# Fitting a nanobody to a MIP18 family-like protein

How does a binder cover greasy side chains that lie beside charged ones? This site on a MIP18 family-like domain-containing protein from Spirochaetia combines a helix bearing leucines and glutamates, a proline-containing loop, and a strand with backbone available for hydrogen bonding.

Target sequence: MSSLENSIDAKLRTILDPEVGLNIVDLGLVNRVSVKEGDIYIEMTLTSPGCPVGPLILEEVESTLKAEWPEYEVILSLVFDPPWSPERISQEGRKALQL

Starting nanobody: QVQLVETGGGLVQPGGSLKLSCAASGSISNFEWIGWYRQAPGKQRELVATMFSDGSTYSEDSVKGRFTISRDNAKNTVYLQMNSLKPEDTAVYYCNAADNEETLRRYWGQGTQVTVSS

Folding the sequences together gives this model.
Amino acid sequence: MSSLENSIDAKLRTILDPEVGLNIVDLGLVNRVSVKEGDIYIEMTLTSPGCPVGPLILEEVESTLKAEWPEYEVILSLVFDPPWSPERISQEGRKALQL
Amino acid sequence: QVQLVETGGGLVQPGGSLKLSCAASGSISNFEWIGWYRQAPGKQRELVATMFSDGSTYSEDSVKGRFTISRDNAKNTVYLQMNSLKPEDTAVYYCNAADNEETLRRYWGQGTQVTVSS
């Protein structure tokens, strides 16, 4: 992962799922971060396709990354195959949720 | 490219009603979601109500029971019926939609002003 991709990952960790109270990276919503020629690509999922806070999360991802890296286009992909499952919650996320 | 145009805003007294319309230039049946945000002066934009592709809806707690989202697929239009309006509902209301073809594409309207004042 490049230095810029590491910085994007760190910024994504500041974004919370308001239903769960866990950042979207530790919750397992970010599948992939990549950067190509002035574009930031984020492949994401949600806990379900009908997640009521999904539009808020995706808006916050785009606006947060645009604010930090305004010279980059932010391109989102939303995928549900494979579907999200609790196994995707990181070890840090499990600690934060006191599992 | 999809265009969204809001209409129906205006000035209304507390307790009044308005119905906002969001007309889409393309078919709304293929959106992952379509709905309404609002932004009051000096505040962050907030989600008001959303309709998802499966027909389910979501409304923010502050508007539940007062605002109803609905659609007319034949007219490619989504509506926000706003009842029992309060001064705190004063904002610019924006239509927002997303499709998910190869990438997630989100669309915003230019907004329509709603003012609730005596």

Structures and outcomes alike are computed rather than measured, with each effect drawn from comparing predicted interfaces. Numbering is sequential along each chain, and residues belong to the binder unless marked as the target's.

Initially, CDR3 meets the target's strand and helix, while CDR1 and CDR2 reach its prolines. From the framework, Y37 and L47 touch target L56, and R45 forms a salt bridge with target E59.

## 1. N100F, T103V and R106M

Is it true that these CDR3 substitutions would impair recognition? Yes, predicted recognition is impaired.

Originally, N100 hydrogen-bonds to the backbone of target L78, T103 touches target I75, and R106 pairs with target E59 and E62. Nonpolar replacements cannot keep the polar bonds, but without a reliable pose the cause remains open.

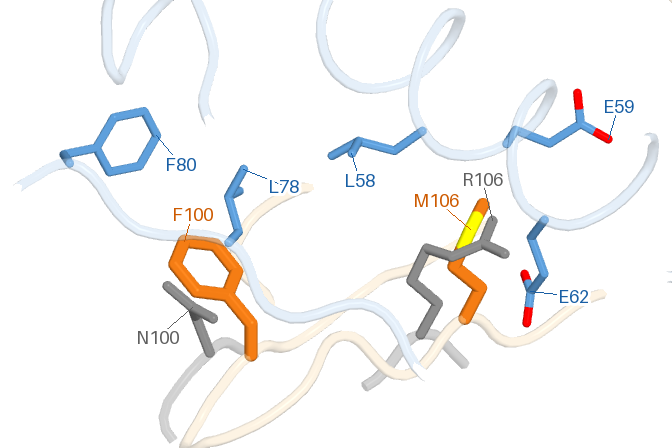
R106M and N100F near target E59, E62 and L78, with old side chains gray, new ones orange and target residues blue. Only one of the repeated predictions is pictured each time, with dashes for its possible hydrogen bonds; only those that persist from model to model count as bonds in the text.

## 2. N30D, E32G and L104I

What do these substitutions do to binding strength? It is predicted to fall sharply.

In CDR1, N30 has no lasting contact and E32 grazes target F80. L104 in CDR3 nestles among target L58, L76 and L78, bonding backbone to backbone with that L76. Isoleucine branches nearer the backbone and may fit poorly, while glycine may loosen CDR1.

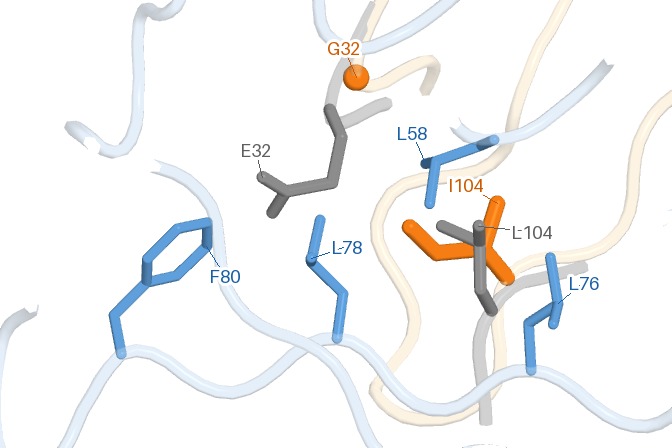
L104I and E32G with target L58, L76, L78 and F80.

## 3. W33K and L104V

Does this pair compromise binding relative to the incumbent? Yes, severely, in the prediction.

W33 in CDR1 lies against target P55 and L58. Lysine would bring charge to that nonpolar patch, and valine would shorten position 104's reach toward the target's leucines. Either could explain why no dependable complex emerges.

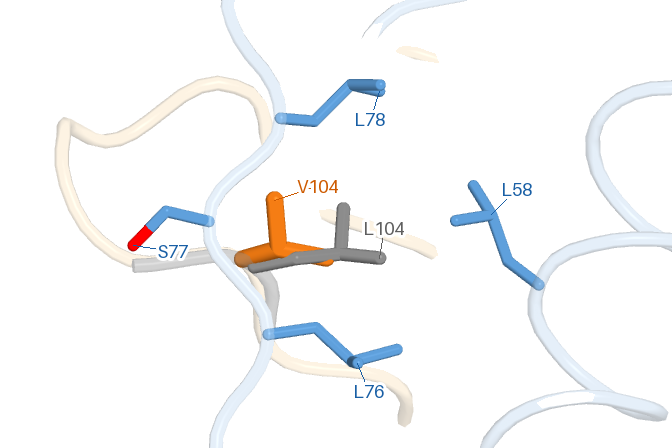
L104V, laid onto the earlier pose, with target L58, L76 and L78.

## 4. T50D, N100F and T103V

How does this candidate compare with the incumbent in affinity? It is predicted to fall far short.

T50 in CDR2 makes no stable contact, so aspartate may simply add an awkward charge. Phenylalanine again cannot supply N100's hydrogen bond, while valine roughly preserves T103's shape. Their effects cannot be separated.

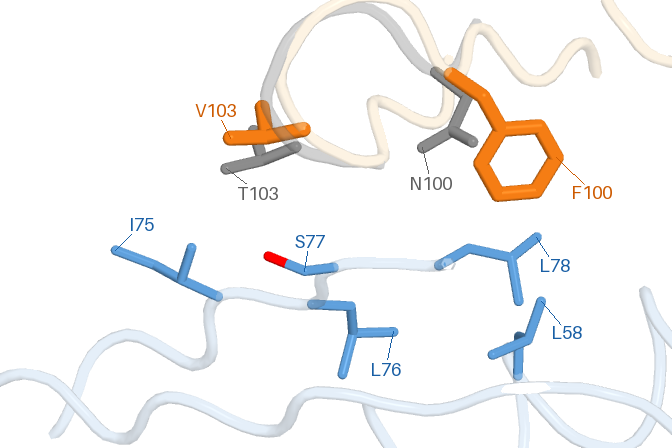
N100F and T103V, laid onto the earlier pose, with target I75 and L78.

## 5. W33D and Y58F

Before ordering this pair, should we expect it to hurt binding? Yes, modelled binding suffers greatly.

Small, charged aspartate seems a poor replacement for tryptophan against target P55 and L58. In CDR2, Y58 rests on target P52; phenylalanine keeps the ring, though whether that contact survives is unclear.

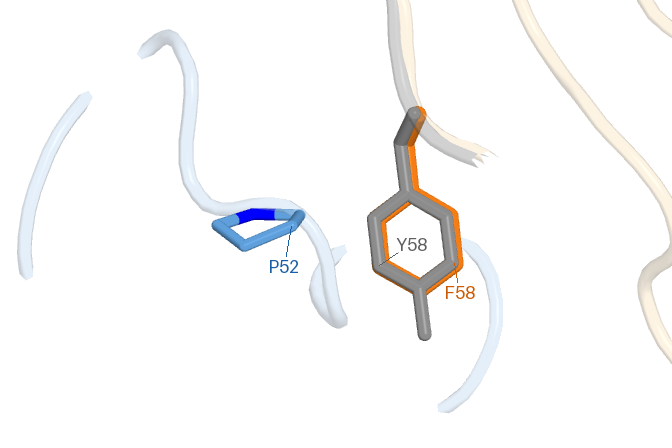
Y58F, laid onto the earlier pose, beside target P52.

## 6. N100Q and R106P

These substitutions would impair recognition: true? True, and the predicted loss is large.

Glutamine keeps the amide but extends it, perhaps misaligning the bond to target L78. Proline removes the charge facing target E59 and E62 and may also distort CDR3.

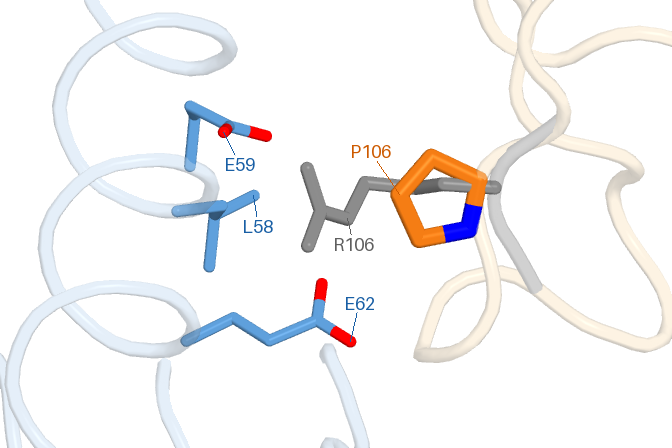
R106P, laid onto the earlier pose, with target L58, E59 and E62.

## 7. Y58N and R106T

How does binding strength respond to this pair? Computed binding strength decreases.

Asparagine removes the ring that covered target P52, and threonine has neither arginine's charge nor its reach toward the target's glutamates. Both may be too short, although the pose is uncertain.

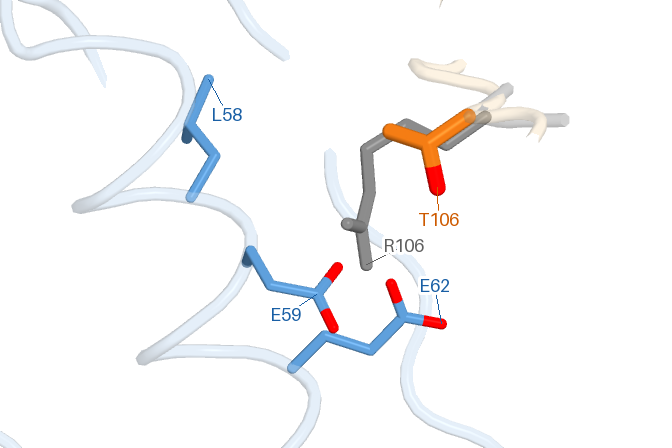
R106T with target L58, E59 and E62.

## 8. Y58K and N100Y

Is binding compromised in this candidate? Yes, it is predicted to be much weaker.

Lysine offers target P52 a flexible, charged chain in place of a flat ring. Tyrosine can hydrogen-bond, but is probably too bulky to take N100's place at target L78.

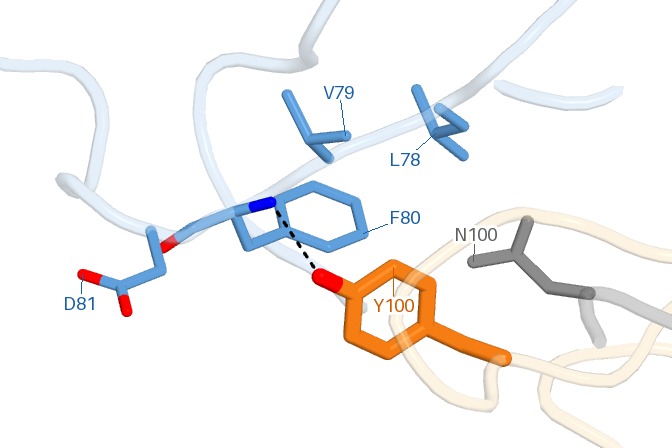
N100Y with target L78, V79, F80 and D81.

## 9. W33R, N100Q and L104V

Where does this candidate's affinity stand against the incumbent's? Far below it, by prediction.

All the original residues touch target leucines. Arginine adds charge, glutamine displaces an amide and valine trims a nonpolar side chain, plausibly disturbing helix and strand contacts together.

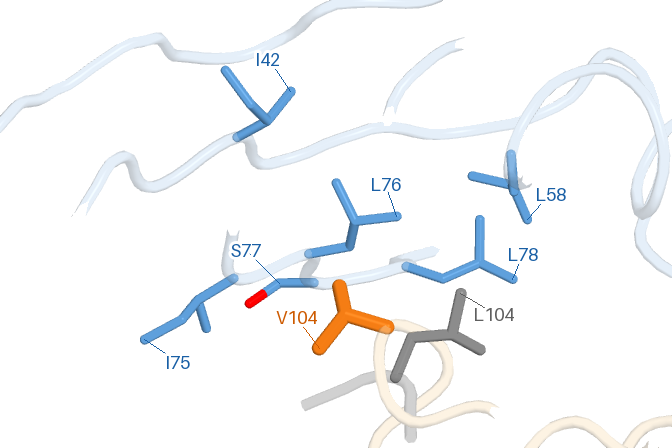
L104V, laid onto the earlier pose, with target L58, L76 and L78.

## 10. W33Y and T50L

Would this pair hurt binding? Yes, predicted binding suffers badly.

Tyrosine offers target P55 and L58 a smaller ring, while leucine enlarges a position that had no lasting contact. The complex cannot be placed reliably, and the old contacts do not explain so large a loss.

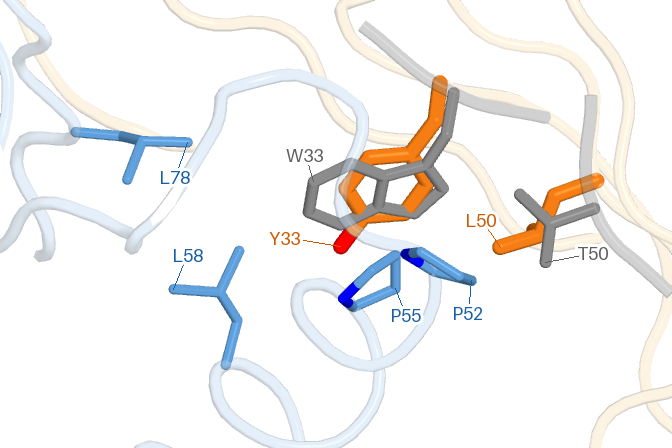
W33Y and T50L with target P52, P55, L58 and L78.

## 11. S56T, T103V and R106M

Is it true that this combination impairs recognition? No, predicted recognition improves, and the candidate replaces the starting design as incumbent.

M106 gives up arginine's salt bridges but lies along target L58, E59 and E62, suggesting that nonpolar packing can suit even this acidic stretch. V103 keeps the contact with target I75, and position 56 in CDR2 still has no regular partner. Candidate 1 carried N100F instead of S56T, which points to N100F as its likely liability.

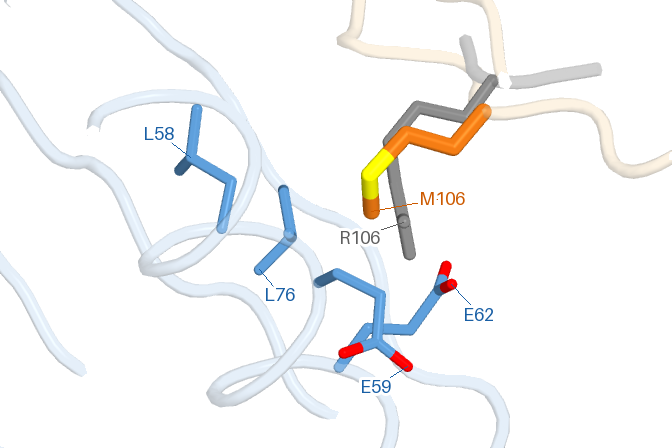
R106M with target L58, E59, E62 and L76.

## 12. W33M, T50I and N100F

What is the impact of these substitutions on binding strength? It drops steeply in the prediction.

The ring against target P55 disappears, as does the amide bonding to target L78. T50, which now brushes target P55, becomes bulkier. Any of these might unsettle the complex.

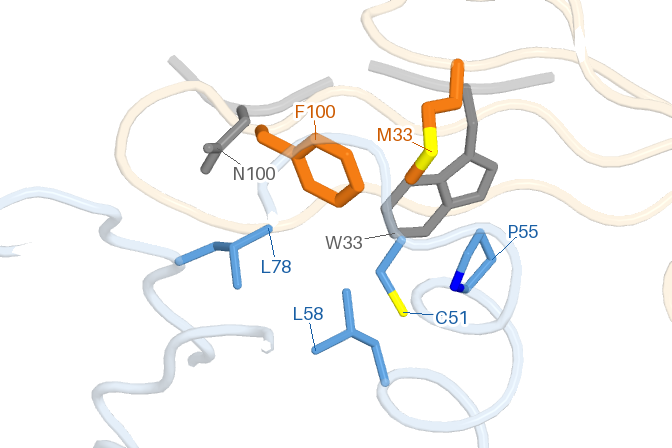
W33M and N100F with target C51, P55, L58 and L78.

## 13. E32Y and I34V

Do these CDR1 substitutions compromise binding? No, they bring a predicted improvement, and both are carried forward.

Where E32 only skimmed target F80, Y32 contacts target P49, L78 and F80 and hydrogen-bonds to that proline's backbone. L104 loses its contact with target L78. Position 34 has no stable contact before or after, so tyrosine is the likelier contributor, though it is not tested alone.

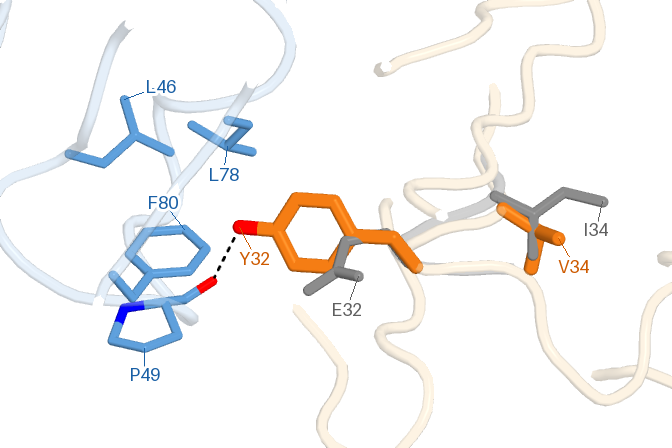
E32Y and I34V with target L46, P49, L78 and F80.

## 14. S29A, W33Y and D99R

How does this candidate's affinity compare? It is predicted to outperform the incumbent, and takes its place.

Y33 keeps tryptophan's contact with target P55 but not target L58. Positions 29 in CDR1 and 99 in CDR3 make no persistent contact either way, so the contacts leave the gain unexplained. W33Y also appeared in candidate 10, so the accompanying residues evidently matter.

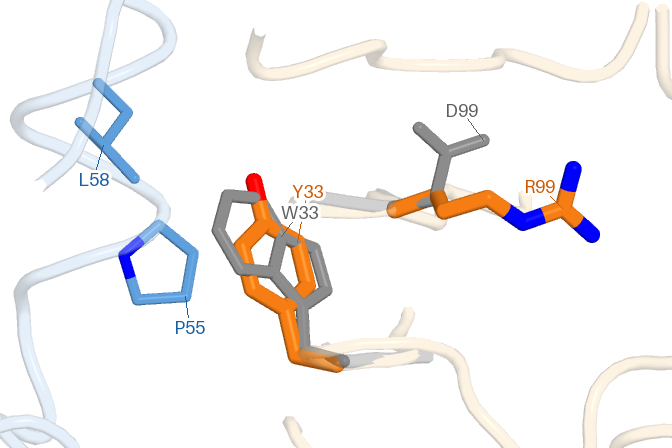
W33Y and D99R with target P55 and L58.

## 15. Y33M and N100W

If we ordered this pair, would binding suffer? Yes, heavily, according to the prediction.

Methionine removes the aromatic face from target P55, and tryptophan probably cannot fit where N100 bonds to target L78. No trustworthy pose remains to distinguish these possibilities.

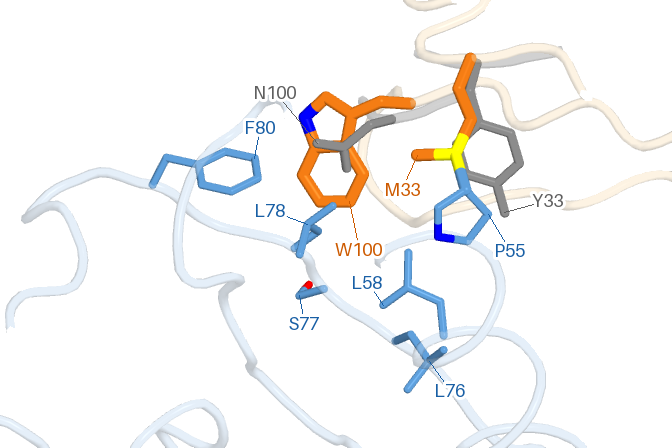
N100W and Y33M with target P55, L58, L78 and F80.

## 16. N30D, Y32M and Y33W

This combination would impair recognition: true? True, modelled recognition declines, and the incumbent stays.

M32 still touches target L78 and F80 but loses both packing and hydrogen bonding to target P49, a plausible cost. W33 regains target L58, N100 stops packing against target L78, and position 30 remains without a stable contact.

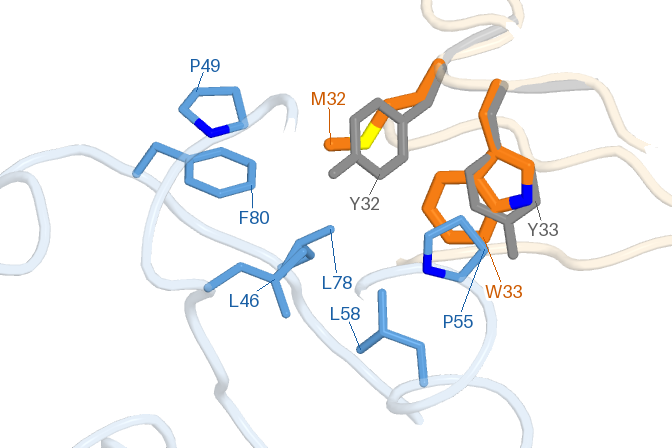
Y32M and Y33W with target P49, P55, L58, L78 and F80.

## What this target wants

The best design is candidate 14, predicted to bind far better than the start through a confidently modelled interface. It carries S29A, E32Y, W33Y, I34V, S56T, D99R, T103V and R106M.

Final sequence: QVQLVETGGGLVQPGGSLKLSCAASGSIANFYYVGWYRQAPGKQRELVATMFSDGTTYSEDSVKGRFTISRDNAKNTVYLQMNSLKPEDTAVYYCNAARNEEVLRMYWGQGTQVTVSS

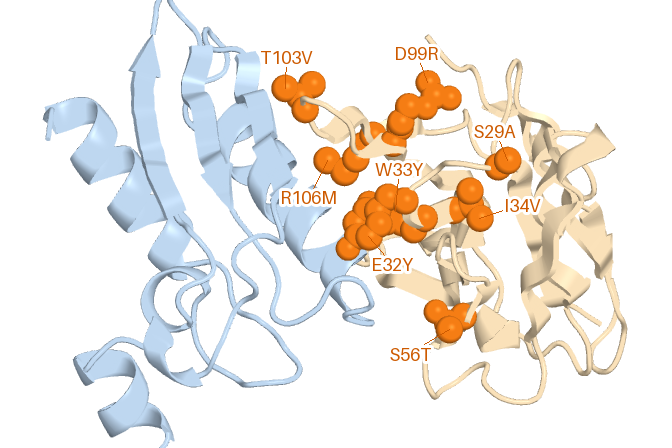
The final complex, with the target pale blue, the binder pale orange and side chains that differ from the start as orange spheres.

The predictions favor aromatic rings against the target's prolines: Y32 on target P49, where it also hydrogen-bonds, Y58 on target P52, and Y33 and F52 on target P55. Along the strand they favor a small amide at 100, leucine at 104 and a compact residue such as valine at 103. On the helix, long, nonpolar M106 fits well, Y37 and L47 cover target L56, and W108 touches target E59 while R45 pairs with its charge.

Every candidate that replaced T50, Y58, N100 or L104, or made position 33 nonaromatic, fared worse, as did those with proline or threonine at 106. The predictions favor avoiding these changes, though each came with other substitutions and none was judged alone.